A proline in an exposed loop, flanked by leucines, is the landmark of this site on a Fic/DOC family protein from the Terrabacteria group. The binder is a nanobody (VHH). All structures and effects described here come from computer prediction rather than measurement.

Target sequence: MPENVTTDMARLIKKYHSLPLISFEDILDFHVQFERIHPFQDGNGRVGRLIMFKECLKHNHVPFIISDDMKYFYYRGLSKWGDQNDFLLDTCLSAQDRFKNYLEYFRIEY

Starting nanobody: DVQLQESGGGLVQAGGSLRLSCAASGSDLSRISVGWWRQAPGKEREFVARIGPLGHTVLADSVKGRFTISIDSAENTLALQMNRLKPEDTAVYYCFAIDDDVYWGQGTQVTVSS

Folding the sequences together gives this model.
């Protein structure tokens, strides 16, 4: 229901903004909840990952990109979130490490 | 509504340890984000530590390596183990919980003498 999506998104945003000192795990949890609420008809996954990238920058975490070779593990991680959080966390930390390697190669401080 | 009651505050010498507890009713602490803020006289409130429903912990830089936050799910209590205390840790410590709203305890005084 469209009004349920709006209410659920508002509640999600309020809880997230109430958190002091946003951790990497907080950003992942927001991302998963965003994907489960699914506020966008098209491109929800791409919008969600863009928001996650921006939130990493905002809260002083090195951002990351989920490349094609990581997609299977990423989708498995999304589905297991809540029960086995390590699947998504490990995938995203690995993607972050790859991004850190790019930053170091181009001599960008982080 | 969530009700929070702190205990365990007191006077301790620098270098000593103290354990704060926060008992909760009205919500399962393991399913929400809970933690501690502190306020020293004449200063703004300062975030100390929190633990989220995923079990992840977040600590302020000023207390990393010295403080440990945990939940006892069986007792529905939040704990803050404070080691190697410094006079700068002197403050009123407030338990907080984030559900649909933010809930606060009454505060407990911690005084660290030099």
């Amino acid at each position: 229901m469209p009004e349920n999506v709006t209410t659920d998104m508002a509640r999600l945003i309020k809880k997230y903004h109430s958190l002091p000192l946003i951790s990497f795990e907080d950003i992942l949890d927001f991302h998963v909840q965003f994907e489960r609420i699914h506020p966008f008809q098209d491109g929800n996954g791409r919008v969600g990952r863009l928001i996650m990238f921006k939130e990493c920058l905002k809260h002083n975490h090195v951002p990351f990109i989920i490349s094609d070779d990581m997609k299977y593990f990423y989708y498995r991680g999304l589905s297991k979130w809540g029960d086995q959080n390590d699947f998504l966390l490990d995938t995203c930390l690995s993607a972050q490490d790859r991004f850190k390697n790019y930053l170091e190669y181009f001599r960008i401080e982080y | 509504d969530v009700q929070l009651q702190e205990s365990g505050g007191g006077l301790v010498q620098a270098g000593g340890s103290l354990r704060l507890s926060c008992a909760a009713s009205g919500s399962d602490l393991s399913r929400i984000s809970v933690g501690w803020w502190r306020q020293a006289p004449g200063k703004e409130r300062e975030f100390v530590a929190r633990i989220g429903p995923l079990g992840h912990t977040v600590l302020a830089d000023s207390v990393k390596g010295r403080f440990t936050i945990s939940i006892d799910s069986a007792e529905n209590t939040l704990a803050l183990q404070m080691n190697r205390l410094k006079p700068e840790d002197t403050a009123v410590y407030y338990c907080f919980a984030i559900d649909d709203d933010v809930y606060w305890g009454q505060g407990t005084q911690v005084t660290v003498s030099s």

Numbering runs sequentially along each chain and follows no antibody scheme. Substitutions are always in the binder.

At the start, the target's P20 sits against the binder's framework residues W37 and F47 and against F96 of CDR3. On one side of the proline, CDR3 meets a target helix carrying K14, K15 and S18. On the other, CDR2 meets the acidic helix residues E25, D26 and D29 and the loop residue W81. Each round modifies the best design so far, initially the starting nanobody.

Round 1. Does D100N + D101K compromise binding?

Result: Yes, predicted binding is severely compromised, and the nanobody can no longer be placed reliably. In the starting CDR3, D100 hydrogen-bonds through its backbone to the target's K14, and D101 forms a salt bridge with the same lysine. The pair removes both negative charges and sets a positive one near that lysine. Repulsion is a plausible cause, though the substitutions cannot be judged separately.

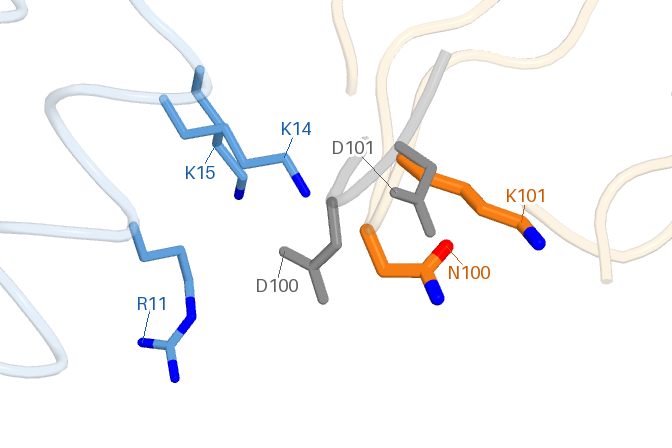
D100N + D101K overlaid on the earlier pose near target R11, K14 and K15, with old side chains gray, new ones orange and target residues blue. Here and below, any dashes link polar atoms that lie close in one sampled model; a bond that most other predictions lack is treated as absent in the text.

Round 2. What consequence would you predict for target engagement from D101Y?

Result: Probably much weaker engagement, with no dependable bound structure. Tyrosine can hydrogen-bond, but it cannot replace aspartate's salt bridge to the target's K14. Together with round 1, this suggests that binder position 101 needs its negative charge.

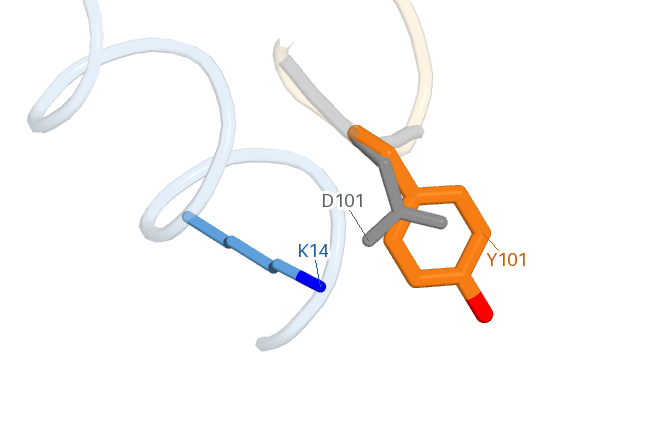
D101Y superimposed on the earlier pose beside target K14.

Round 3. How would you characterise the impact of S33Y + L54F on the bound state?

Result: The modelled bound state is greatly destabilised, and its geometry becomes uncertain. The binder's S33, in CDR1, only grazes the target's L19, while L54, in CDR2, rests against the target's D29 and W81. Both replacements are larger and aromatic, so either may crowd the interface.

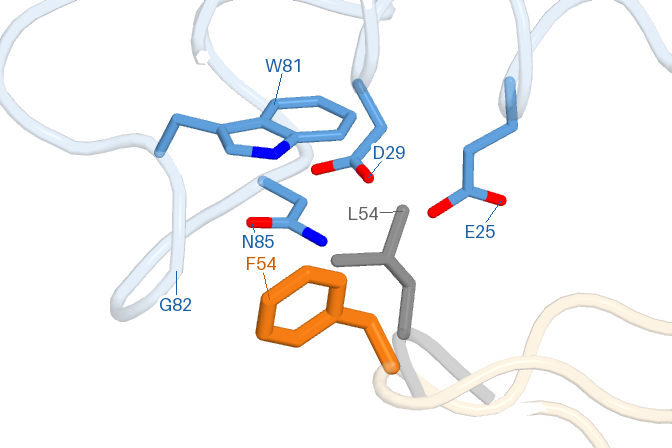
L54F among target E25, D29, W81, G82 and N85.

Round 4. How does S33Y + F96T look for binding?

Result: Very poor; predicted binding deteriorates sharply and no clear arrangement emerges. The binder's F96 lies against the target's P20, and aromatic rings make good partners for proline. Threonine offers far less surface. However, tyrosine again replaces the small S33 near the target's L19, so the loss cannot be assigned to F96T alone.

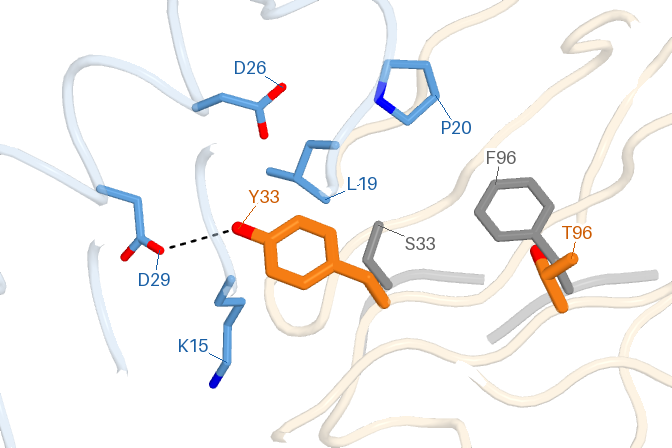
S33Y + F96T with target K15, L19, P20, D26 and D29.

Round 5. Does L54T + H56G compromise binding?

Result: Yes, predicted binding is weaker, although the complex still forms in the model. In CDR2, H56 had leaned on the target's E25 and hydrogen-bonded to its D26. Glycine, lacking a side chain, merely brushes E25. The binder's T54 makes only glancing contact with the target's D29, W81 and N85, so this edge of the interface appears underfilled.

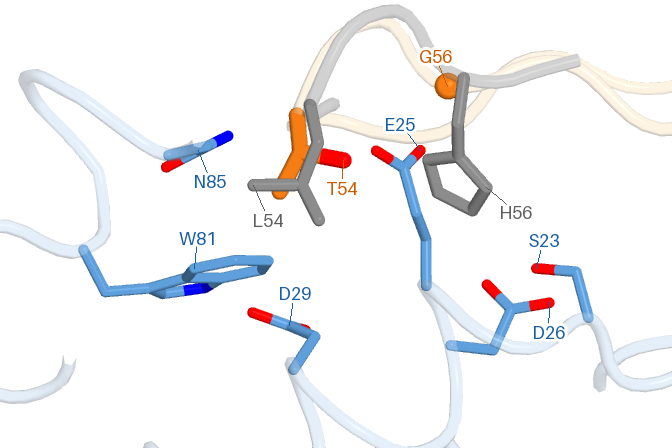
L54T + H56G facing target S23, E25, D26, D29, W81 and N85.

Round 6. What would you expect I98T + D99N to do to target engagement?

Result: Probably a steep fall in engagement, with the nanobody's position left unresolved. In CDR3, I98 covers the target's S18 and L19, and D99 lies just within reach of the target's K15. The pair trades away both nonpolar surface and a negative charge near a lysine, and either could matter.

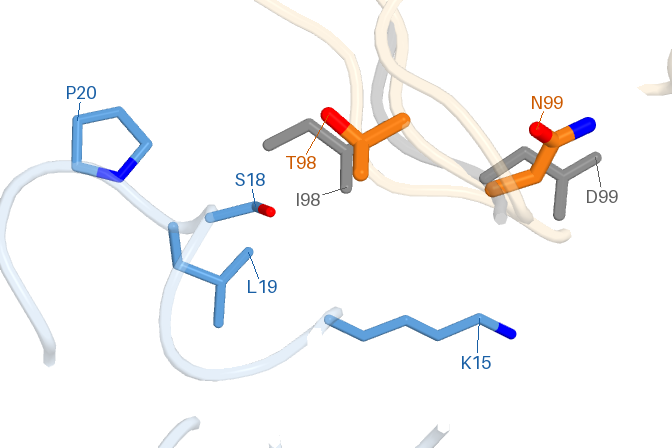
I98T + D99N laid over the earlier pose, with target K15, S18, L19 and P20.

Round 7. What is the impact of D100E on the bound state?

Result: The bound state is predicted to be strongly destabilised, leaving no trustworthy structure. Glutamate keeps the charge and adds only a methylene group. Because the binder's D100 bonds to the target's K14 through its backbone, the contacts do not explain the loss. The shorter side chain may help shape CDR3.

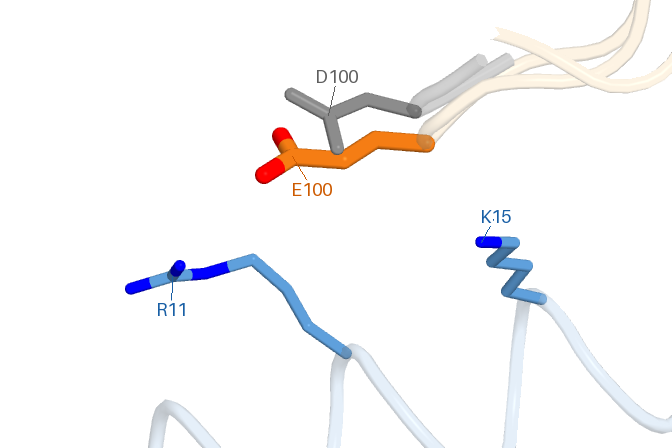
D100E near target R11 and K15.

Round 8. How does L54T + H56F look for binding?

Result: Promising: predicted binding improves, and this becomes the best design so far. The binder's F56 gives up histidine's hydrogen bond to the target's D26, but stays against E25 and extends to the target's N85 and L89. The binder's T54 rests on the target's W81 and gains a backbone hydrogen bond to N85.

Round 5 had the same threonine, so phenylalanine in place of glycine accounts for the difference between those variants. A broad nonpolar ring seems to suit this spot. Whether L54T helps on its own is unknown.

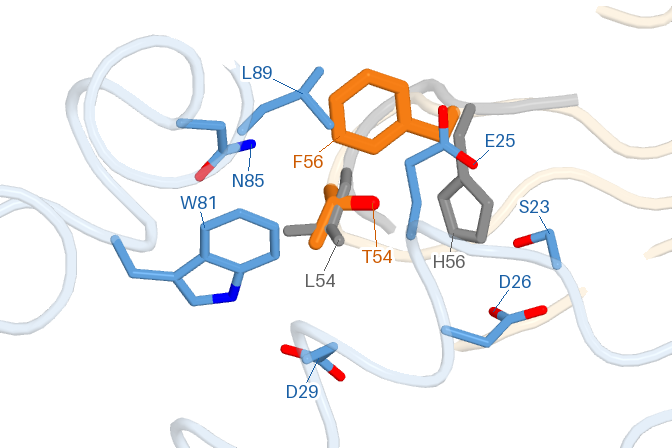
L54T + H56F with target S23, E25, D26, D29, W81, N85 and L89.

Round 9. Is binding compromised by R50M + D100E?

Result: Yes, heavily, according to the prediction, which no longer settles on a binding mode. The binder's R50, in CDR2, lies along the target's L19 and P20, hydrogen-bonds to the backbone of P20 and L21, and forms a salt bridge with D26. Methionine cannot reproduce those polar links. Still, D100E was damaging alone, so the cost of R50M remains unclear.

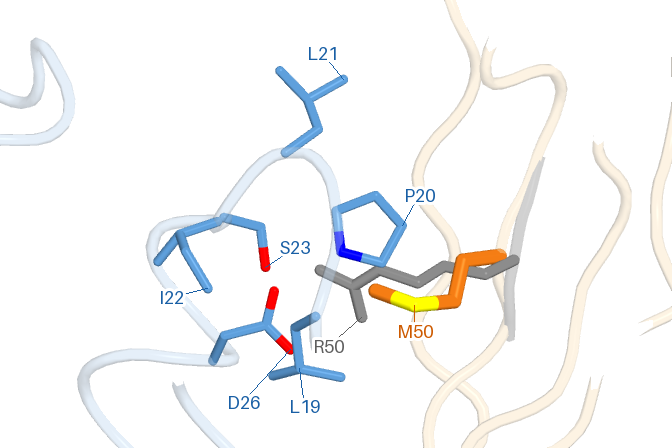
R50M overlaid on the earlier pose, beside target L19, P20, L21, I22, S23 and D26.

Round 10. What consequence do you predict for target engagement from G52A + L59F?

Result: Probably stronger engagement, and both CDR2 substitutions are carried forward. Binder position 52 has no persistent contact with the target as glycine or alanine, and position 59 only skims the target's L21 as leucine or phenylalanine. Nearby, the binder's T54 gains contact with the target's D29. Direct contacts explain little here; the pair may help CDR2 settle into a suitable shape.

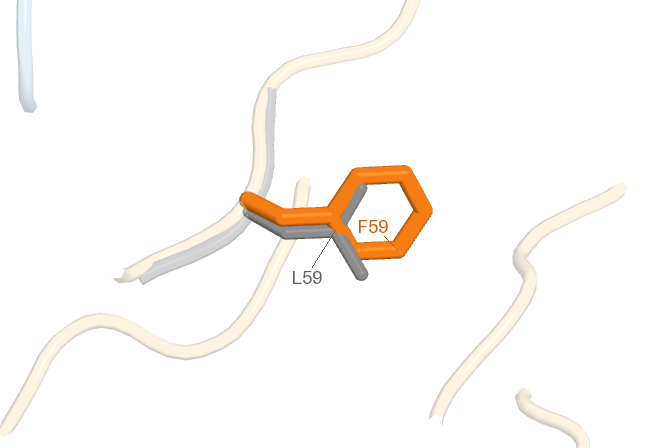
L59F, with no target residue close enough to be drawn.

Round 11. How would you describe the impact of F56W + F96R on the bound state?

Result: The computed bound state is greatly destabilised and loses its defined geometry. The binder's F56 now fits against the target's E25, W81, N85 and L89, where tryptophan may be too large. Meanwhile, arginine at binder position 96 replaces an aromatic partner of the target's P20 with a charge. Either could be responsible.

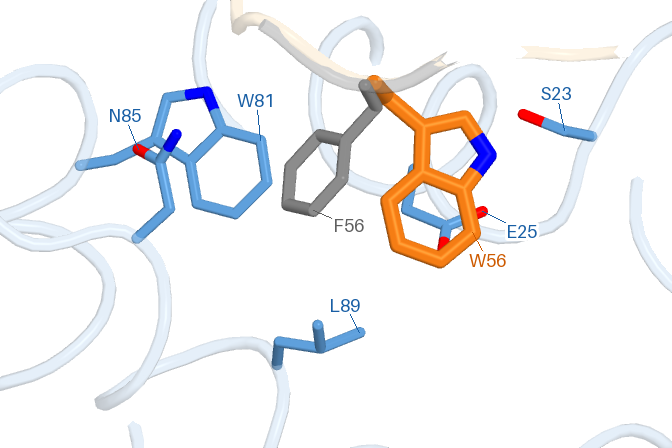
F56W superimposed on the earlier pose, with target S23, E25, W81, N85 and L89.

Round 12. How does F56H + I98Q look for binding?

Result: Very poor; predicted binding drops steeply, and the nanobody's placement is unreliable. Restoring histidine at binder position 56 puts a more polar ring by the target's W81 and L89. Glutamine at position 98 replaces the nonpolar cover over the target's S18 and L19. The starting design held its position with H56, which casts suspicion on I98Q without isolating it.

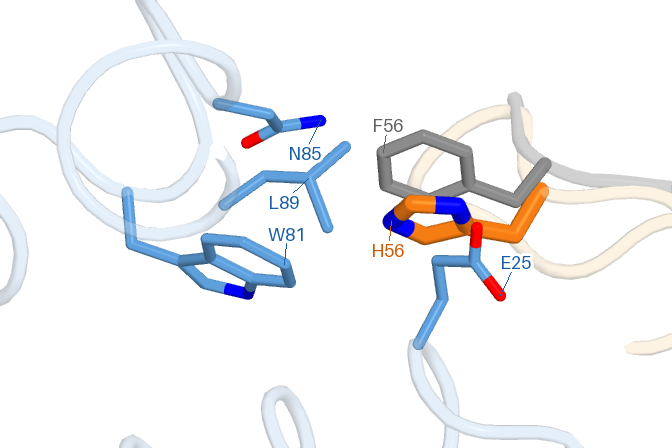
F56H laid onto the earlier pose near target E25, W81, N85 and L89.

Round 13. Does F59D + F96Y compromise binding?

Result: Yes, predicted binding is far weaker, even though a bound structure persists. The binder's Y96 still meets the target's P20, and D59 grazes the target's L21 as phenylalanine did. The visible changes lie elsewhere in CDR2: T54 loses the target's D29 and W81, while F56 loses W81 and picks up D26. The new charge at position 59 may disturb this loop, but the added hydroxyl at 96 could also shift the fit.

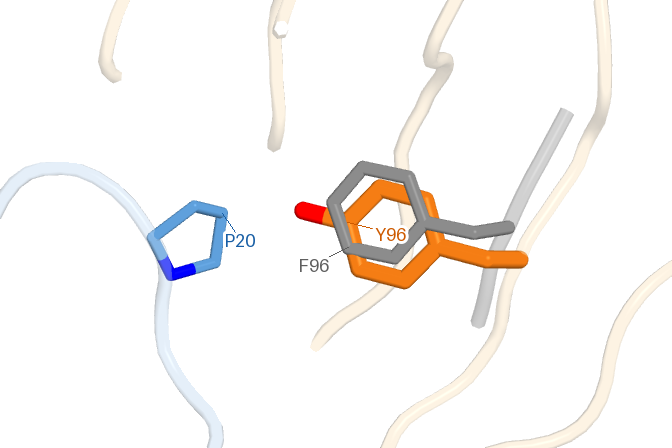
F96Y next to target P20.

Round 14. What do you expect I98W to do to target engagement?

Result: Probably much weaker engagement, with no credible model of the complex. Tryptophan is hydrophobic like isoleucine, but its rigid double ring may not fit against the target's S18 and L19. Alongside the threonine and glutamine variants, this suggests that binder position 98 depends on shape as well as nonpolar character.

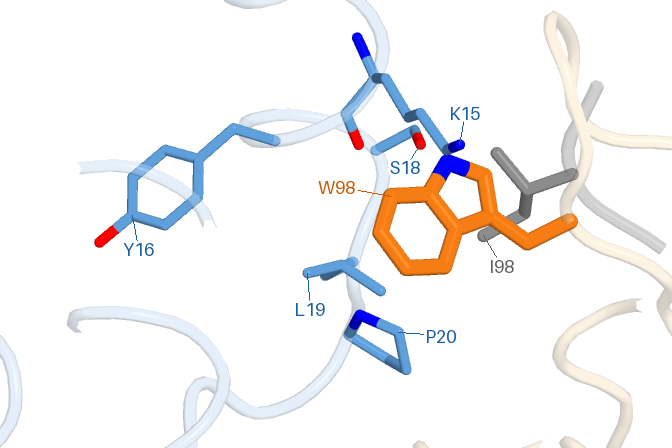
I98W among target K15, Y16, S18, L19 and P20.

Round 15. How would you characterise the impact of T54V on the bound state?

Result: The bound state is predicted to be stabilised, making this the best design so far. Valine has threonine's branched shape, with a methyl in place of the hydroxyl. It keeps the contact with the target's W81 and the backbone hydrogen bond to N85, and exchanges D29 for G82. A fully nonpolar side chain probably suits the tryptophan's surface better.

The neighbouring binder residues adjust too. F56 leaves the target's N85 and L89 for D26 and D29, V58 gains the target's S23, and R50 loses its hydrogen bond to the backbone of the target's P20.

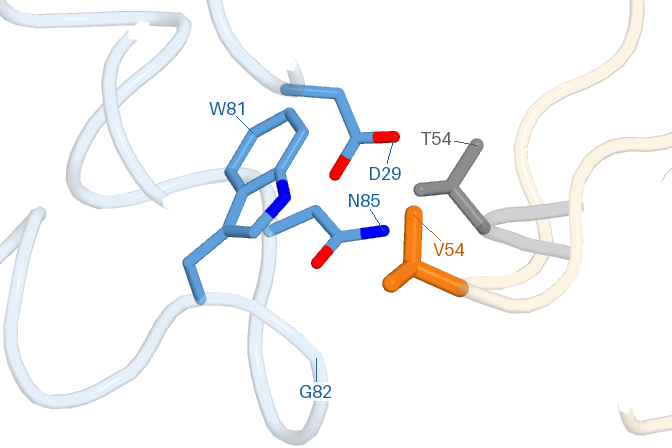
T54V with target D29, W81, G82 and N85.

Round 16. How does R50S + I98W look for binding?

Result: Very poor; computed binding deteriorates greatly, and the arrangement of the partners is uncertain. Serine is uncharged and probably too short to replace the binder's R50 in reaching the target's D26 and the backbone of L21. Since I98W was already harmful alone, this round says little about R50S itself.

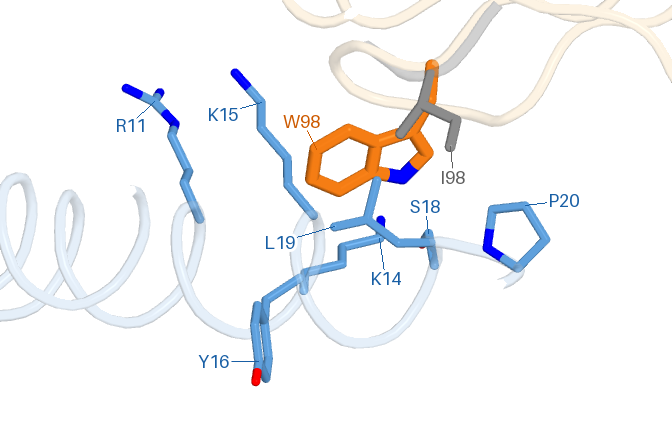
I98W overlaid on the earlier pose, with target R11, K14, K15, Y16, S18, L19 and P20.

Round 17. Does R50I + D99P compromise binding?

Result: Yes, predicted binding is badly compromised, and no well-defined complex remains. Isoleucine at binder position 50 could touch the target's L19 and P20, but offers neither arginine's salt bridge nor its side-chain hydrogen bonding. Proline at 99 removes a charge near the target's K15 and constrains the CDR3 backbone. Their effects cannot be separated.

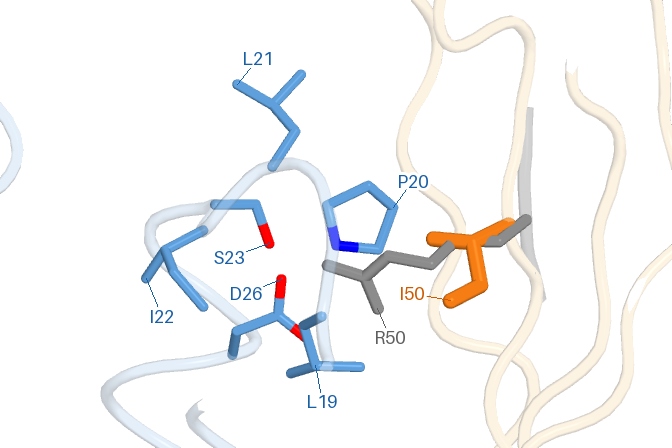
R50I superimposed on the earlier pose, near target L19, P20, L21, I22, S23 and D26.

The best design overall is that of round 15, which carries G52A + L54V + H56F + L59F relative to the start, all in CDR2. It is predicted to bind far better than the starting nanobody, and its interface is modelled with confidence.

Final nanobody: DVQLQESGGGLVQAGGSLRLSCAASGSDLSRISVGWWRQAPGKEREFVARIAPVGFTVFADSVKGRFTISIDSAENTLALQMNRLKPEDTAVYYCFAIDDDVYWGQGTQVTVSS

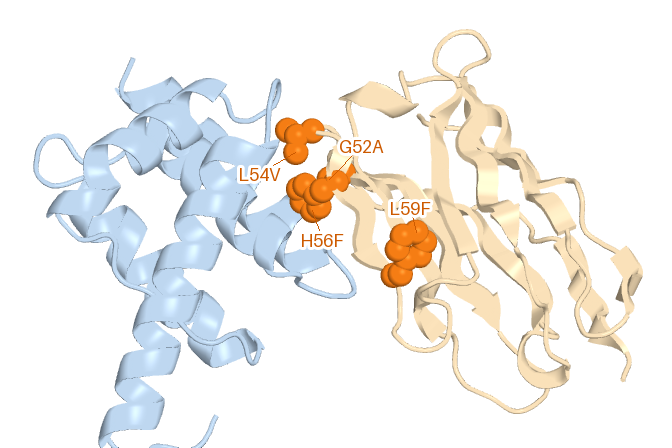
The whole final complex, with the target pale blue, the binder pale orange and side chains that differ from the start as orange spheres.

The predictions favor a binder that surrounds the target's P20 with aromatic rings, here W37, F47 and F96, and keeps an arginine at position 50 to link the target's loop backbone to D26. The support for these is indirect, since W37 and F47 are never varied and F96 and R50 change only in pairs. Single substitutions give firmer support for isoleucine at binder position 98, against the target's S18 and L19, and for aspartates at 100 and 101, by the target's K14.

The predicted gains lie in CDR2. They favor a compact nonpolar valine at 54 against the target's W81 and G82, and a phenylalanine at 56 spanning the target's acidic helix and W81. A52 and F59 help as a pair, perhaps by shaping the loop.

The predictions argue against losing the negative charge at 101, lengthening the side chain at 100, putting tryptophan at 98 or stripping 56 down to glycine. Tyrosine at 33 and polar side chains at 96 or 98 also deserve caution, though they appear only alongside other substitutions.